# Mutating a minibinder against a clostridial Fur family regulator

The target is a Fur family transcriptional regulator from Clostridium, or possibly one domain of it.

Target sequence: MNSTNFLKDKKLKVTKGREIILDIIFESSESLSAEEIFNKCKRKGQNINLSTVYRTIDIFLENNIIDKFILENGISTYKLHKRNHNHKLECDLCHKEIELECPIKQIEEIILKETGFKVTNHSLKISGICKKCEKETQK

Starting design, a 69-residue minibinder: PIKRYEVEEYYRGIKITIIIEVDENRNLNLLIEVKPLPGFAFEDYSKEEIREIIAEGVLRAALRVLKNQ

Folding the sequences together gives this model.
């Protein structure tokens, strides 16, 4: 991905700081803390202070460029935004469907960071009877 | 060698059953079944509450099993 064009497409001002931070995020397969992003900026020869990293993270969060993950120790980590998928919950009796944004995708990154195990696949089965059908079977 | 764990969590009126399959490369396959307990229906919760319950329950189960193994 090209960070300059990405920022332009999001209608964000292109700065060296934003480009470098975005490049680091594009290159990472795992979520990164603000400190990790800061240290990687320094390794690329950029003298960007930590407060600038936090402000850039805030802008990227506001514009749905990155997602935030809070680890058990309370440290926040950030990864390039990914569209989530939906699961369908269907009433066992009337077959009315409720669509639910996948709750597992958001925790897969936390499991990886906390344990080193990578979730490569999941299946989610939601079973039950809707409230309307439950009331009718009680009659 | 593949290792397999089966865990049940009960959280906020919802039963969560999780099968965790682990391969040699520390990859996981999660098989998750979610069911309201008697007296509860999914409409008793907002969509965000359902997502939070499932996410927290699965996360707690996975961390308990994987950190203690």
């Amino acid at each position: 991905m090209n960070s300059t064009n990405f920022l332009k497409d999001k209608k964000l001002k292109v700065t060296k700081g934003r480009e470098i931070i975005l490049d680091i995020i594009f290159e990472s397969s795992e979520s990164l803390s603000a400190e990790e992003i800061f240290n990687k900026c320094k390794r690329k020869g950029q003298n960007i202070n930590l407060s600038t990293v936090y402000r850039t993270i805030d802008i990227f969060l506001e514009n749905n460029i990155i997602d935030k993950f809070i680890l058990e120790n309370g440290i926040s980590t950030y990864k390039l935004h990914k569209r989530n998928h939906n699961h369908k919950l269907e009433c066992d009796l009337c077959h009315k469907e409720i669509e639910l944004e996948c709750p597992i995708k958001q925790i897969e990154e936390i499991i990886l960071k906390e344990t080193g195990f990578k979730v490569t696949n999941h299946s989610l089965k939601i079973s039950g009877i809707c409230k309307k059908c439950e009331k009718e079977t009680q009659k | 060698p593949i290792k397999r764990y089966e865990v049940e969590e009960y959280y906020r009126g919802i039963k969560i059953t999780i099968i965790i399959e682990v391969d040699e490369n520390r990859n996981l396959n999660l098989l998750i079944e979610v069911k309201p307990l008697p007296g509860f229906a999914f409409e008793d919760y907002s969509k965000e509450e359902i997502r939070e319950i499932i996410a927290e329950g699965v996360l707690r189960a996975a961390l308990r099993v994987l950190k203690n193994q």

The binder lays its third strand alongside the target's N121–S127 strand, pairing backbone to backbone, while binder L28, L30 and I32 reach target F117, V119, H122, I104 and L124. The following loop sets binder F42 against target L89 and I126 and passes target K131. The binder's helix then runs across target L100 and P103 and along the helix bearing I107, I110 and I111.

All structures here are computed, and every effect comes from a model's assessment of the interface, not from measurement. Each mutant is compared with the template, the best design up to that point, which at first is the starting design.

## 1. E33D

E33D is predicted to be neutral. On the binder's pairing strand, glutamate only grazes target K125 and S127, and the shorter aspartate grazes K125 alone. Neither acid forms a salt bridge with the lysine, so there seems little to lose. The template stays.

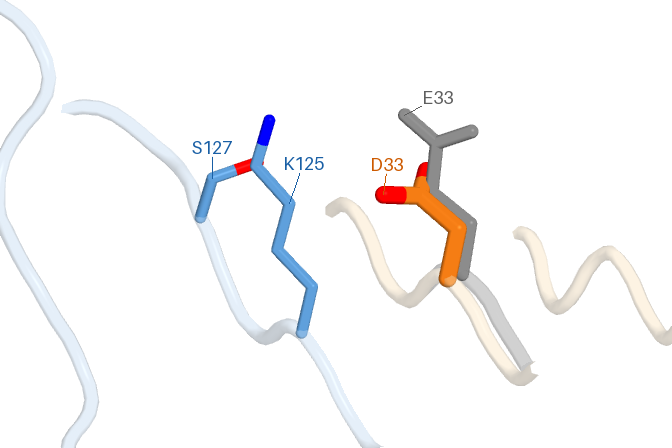
E33D beside target K125 and S127, with the old side chain in gray, the new one in orange and target residues in blue. Dashes in these pictures mark polar contacts in a single prediction; the text goes by what most predictions agree on, which may be fewer bonds.

## 2. I54L/L63Q

With I54L/L63Q, predicted affinity holds steady. Both positions are on the binder's helix. L54 rests on target P103 as isoleucine did, while Q63 exchanges leucine's packing against target E72 and E114 for a hydrogen bond to E114. Binder K67 loses its salt bridge to that glutamate, so the changes may offset each other. The pair is not kept.

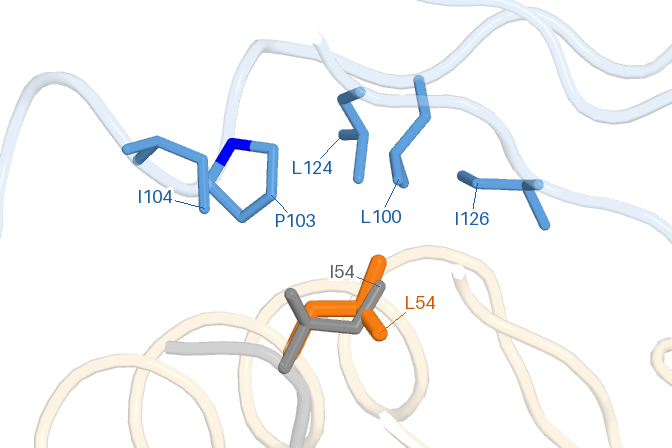
I54L among target L100, P103, I104, L124 and I126.

## 3. E43K

The charge reversal E43K is predicted to bind about as well as the template. In the binder's loop, glutamate lies against target C130 and K131 and hydrogen bonds to the K131 backbone. Lysine gives up that bond and leans on target K131 and E134, and binder D44 loses its salt bridge to K131. These polar contacts appear dispensable, and the template is unchanged.

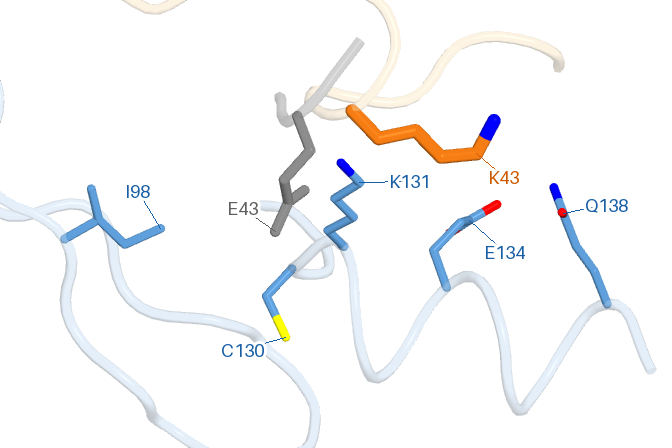
E43K with target I98, C130, K131, E134 and Q138.

## 4. E43N

E43N leaves predicted affinity where it is. Asparagine keeps the hydrogen bond to the target's K131 backbone but loses glutamate's packing, while binder A41 now touches target C130. With acid, base and amide all comparable, charge seems to matter little here. E43 remains.

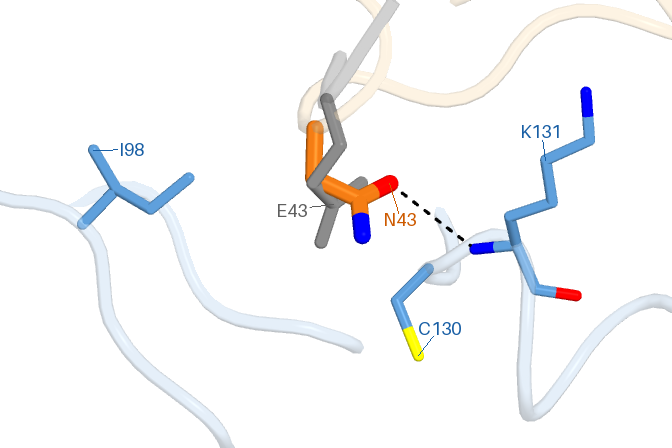
E43N near target I98, C130 and K131.

## 5. A41Q/A55P

Together, A41Q/A55P are predicted to be neutral. In the binder's loop, Q41 retains alanine's contact with target K131 and adds a hydrogen bond to target E134. In the helix, P55 sits on target P103 as alanine did. Proline tends to strain a helix and could mask a gain from glutamine, but the pair cannot tell us. Neither is adopted.

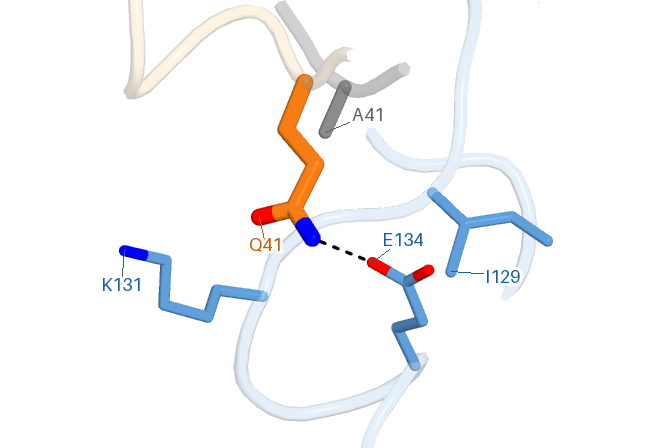
A41Q alongside target I129, K131 and E134.

## 6. K35R/P36A

K35R/P36A is predicted to stabilize the complex. At the end of the binder's pairing strand, the original lysine and proline only brush target S127. R35 now hydrogen bonds to that serine and forms a salt bridge with target D92. A36, which has the backbone NH that proline lacks, makes a main-chain hydrogen bond with S127, extending the pairing. Binder V34 and I54 also settle against target I126. Either mutation could be responsible, and the double mutant becomes the template.

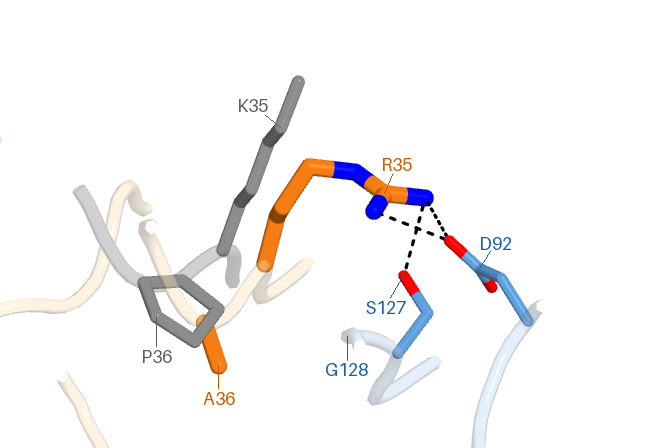
K35R/P36A with target D92, S127 and G128.

## 7. E33Y

Predicted affinity is indifferent to E33Y. Despite its size, tyrosine merely skims target K125, just as glutamate does. As with aspartate, this side chain on the binder's strand seems to contribute little to the interface, and the mutation is dropped.

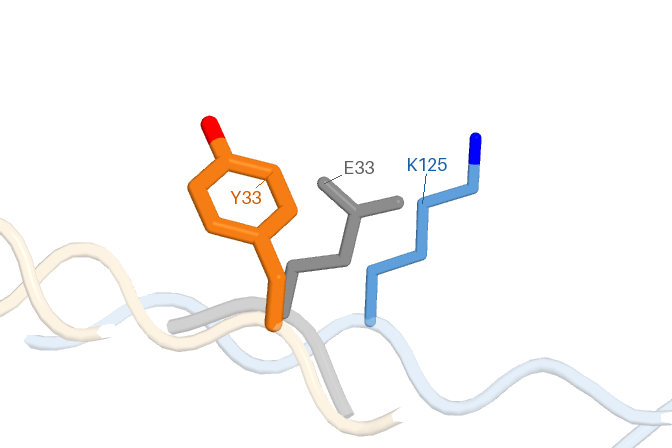
E33Y next to target K125.

## 8. I32M

I32M is predicted to bind no better and no worse. Methionine preserves the strand's backbone bonds to target S123 and K125, covers target I104 and L124 as isoleucine does, and also reaches target H122. This greasy site apparently accepts either hydrophobic shape. The template keeps I32.

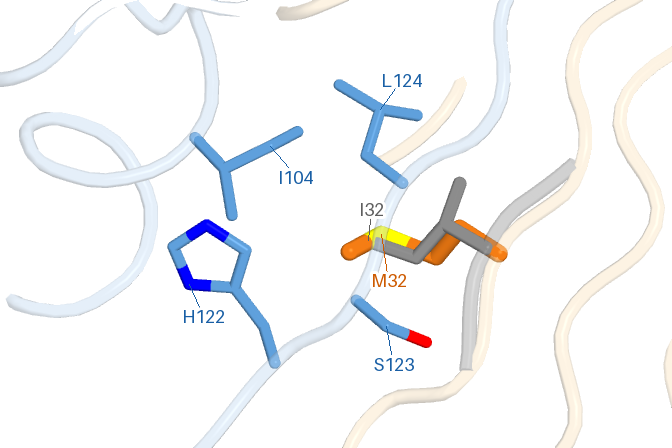
I32M against target I104, H122, S123 and L124.

## 9. F42I

With F42I, predicted affinity falls. Phenylalanine extends from the binder's loop to pack on target L89, whereas isoleucine makes only glancing contact with target L89, I126, S127 and I129. The shorter, branched side chain probably cannot fill the ring's space, and a new salt bridge from binder E43 to target K96 does not make up the difference. F42 stays.

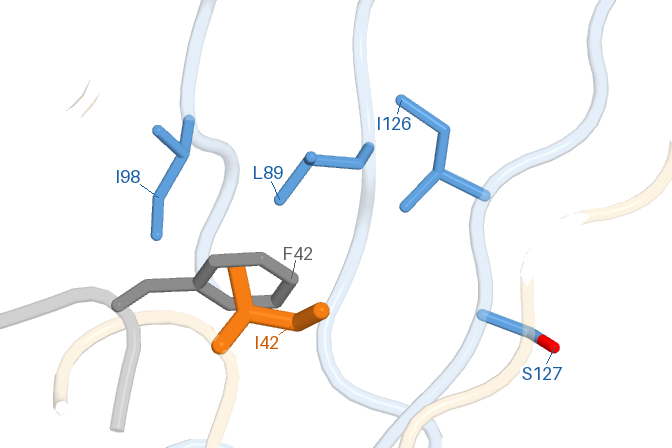
F42I amid target L89, I98, I126 and S127.

## 10. R35L

R35L is predicted to be neutral. Leucine loses both the salt bridge to target D92 and the hydrogen bond to target S127, and scarcely meets S127 and G128. That suggests the gain in mutant 6 owes more to A36 and its backbone pairing than to arginine, although P36A is never tested alone. R35 is retained.

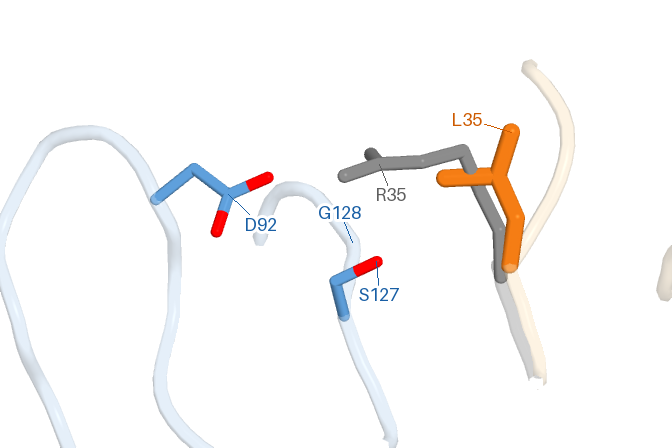
R35L near target D92, S127 and G128.

## 11. N29Y

For N29Y, predicted affinity is essentially unchanged. In the current template, this asparagine on the binder's pairing strand is only loosely in touch with target N121 and H122. Tyrosine packs against N121, but covering a polar side chain may offer little reward. The mutation is set aside.

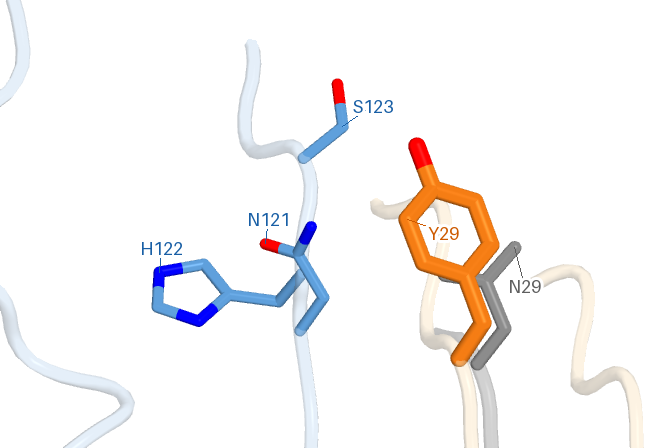
N29Y beside target N121, H122 and S123.

## 12. R26Q/A55L

R26Q/A55L is predicted to destabilize the complex. At the start of the binder's strand, arginine lies on target F117, hydrogen bonds to the target's T115 backbone and pairs with target K118. Glutamine keeps only the F117 contact. On the helix, L55 touches target Q106 as well as P103, while binder V22, I32 and K47 lose contacts with target F117, I104 and E99, respectively. A loosened strand end or a helix displaced by leucine could each explain the loss. The template stands.

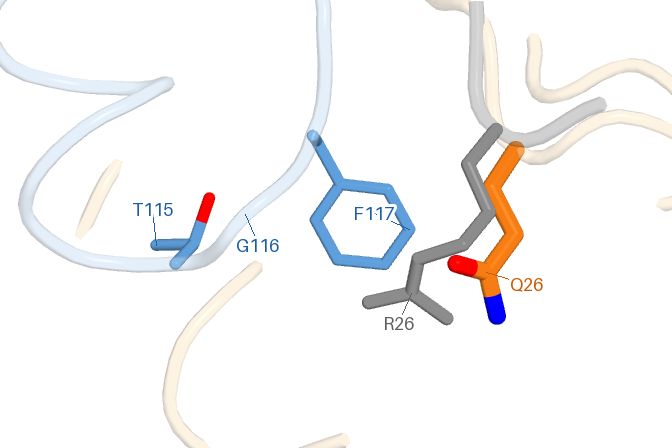
R26Q with target T115, G116 and F117.

## 13. R26Y

On its own, R26Y is predicted to be neutral. Like glutamine, tyrosine keeps the contact with target F117 but loses the bonds to target T115 and K118, and binder V22 again leaves F117. Those losses alone therefore seem not to explain mutant 12. Suspicion shifts toward A55L, though tyrosine may compensate in a way glutamine cannot. R26 stays.

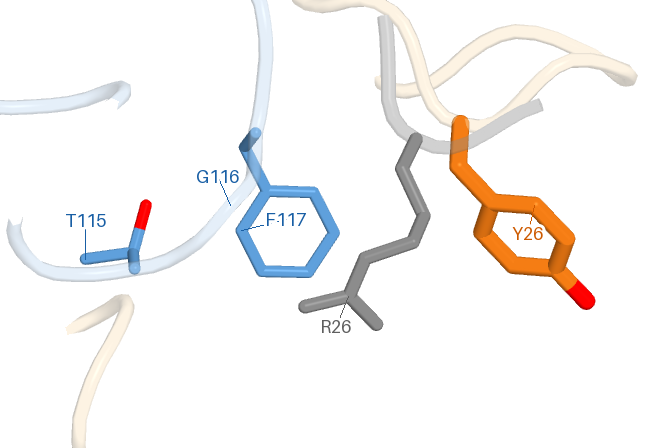
R26Y by target T115, G116 and F117.

## 14. L59F

L59F neither raises nor lowers predicted affinity appreciably. From the binder's helix, phenylalanine covers the same target I107, I110 and I111 as leucine and also touches target E72, while binder K67 loses its salt bridge to target E114. The patch seems to have room for a ring without needing one, and leucine is kept.

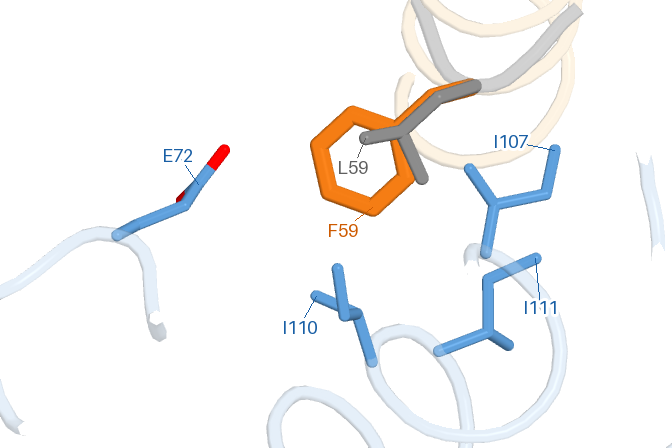
L59F against target E72, I107, I110 and I111.

## 15. L30Y/I32D

The strand mutant L30Y/I32D is predicted to bind worse. Both positions keep their backbone pairing. Y30 retains leucine's contacts with target V119 and H122 and adds target I104, while D32 loses I104 and still abuts target L124. Binder L59 also leaves target I111. Placing a carboxylate in a hydrophobic site that accepts isoleucine and methionine is the likeliest cost, but tyrosine's part is not isolated. Both mutations are discarded.

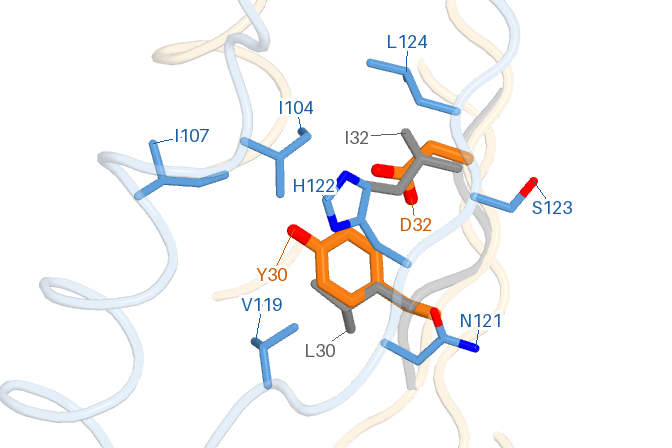
L30Y/I32D among target I104, I107, V119, H122 and L124.

## 16. A41H

A41H is predicted to be beneficial. Alanine in the binder's loop touches only target K131, whereas histidine packs against both K131 and E134 and hydrogen bonds to the glutamate. Glutamine also bonded to E134 without a gain, so the ring's extra packing may be what counts, though that mutant carried A55P and used the earlier template. A41H is carried forward.

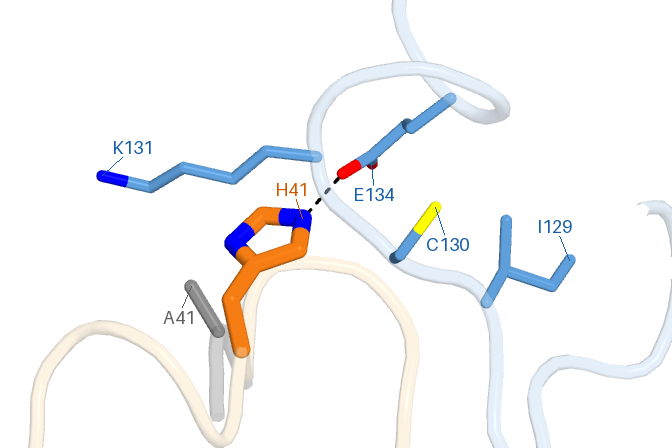
A41H with target I129, C130, K131 and E134.

## The final design

The best design carries K35R/P36A/A41H. It is predicted to bind far better than the starting design, and its interface is modelled with confidence.

Final sequence: PIKRYEVEEYYRGIKITIIIEVDENRNLNLLIEVRALPGFHFEDYSKEEIREIIAEGVLRAALRVLKNQ

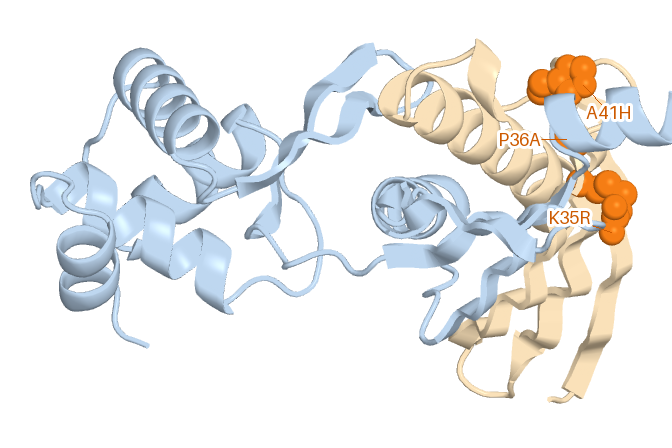
The final complex, with the target in pale blue, the binder in pale orange and side chains that differ from the start as orange spheres.

## What this target wants

The predictions favor a binder strand that pairs with the target from K118 through S127, with a residue at binder position 36 that, unlike proline, offers a backbone NH. They favor hydrophobic side chains at 32, facing target I104 and L124, and an aromatic ring at 42, on target L89. At 41, histidine suits target K131 and E134, probably by combining packing with a hydrogen bond.

Binder L28 and L30 cover target F117, V119 and H122, while I50, I54, V58, L59 and L66 line the nonpolar surface from target L100 to F117. Most of these are untested individually, though 59 accepts leucine or phenylalanine. Binder positions 29, 33, 35 and 43 tolerate the substitutions tried, and individual salt bridges appear to count for little.

The predictions argue against trading the ring at 42 for a shorter, branched side chain. With less certainty, since these changes come in pairs, they also disfavor an acid at 32 or tyrosine at 30, and leucine at 55 or glutamine at 26.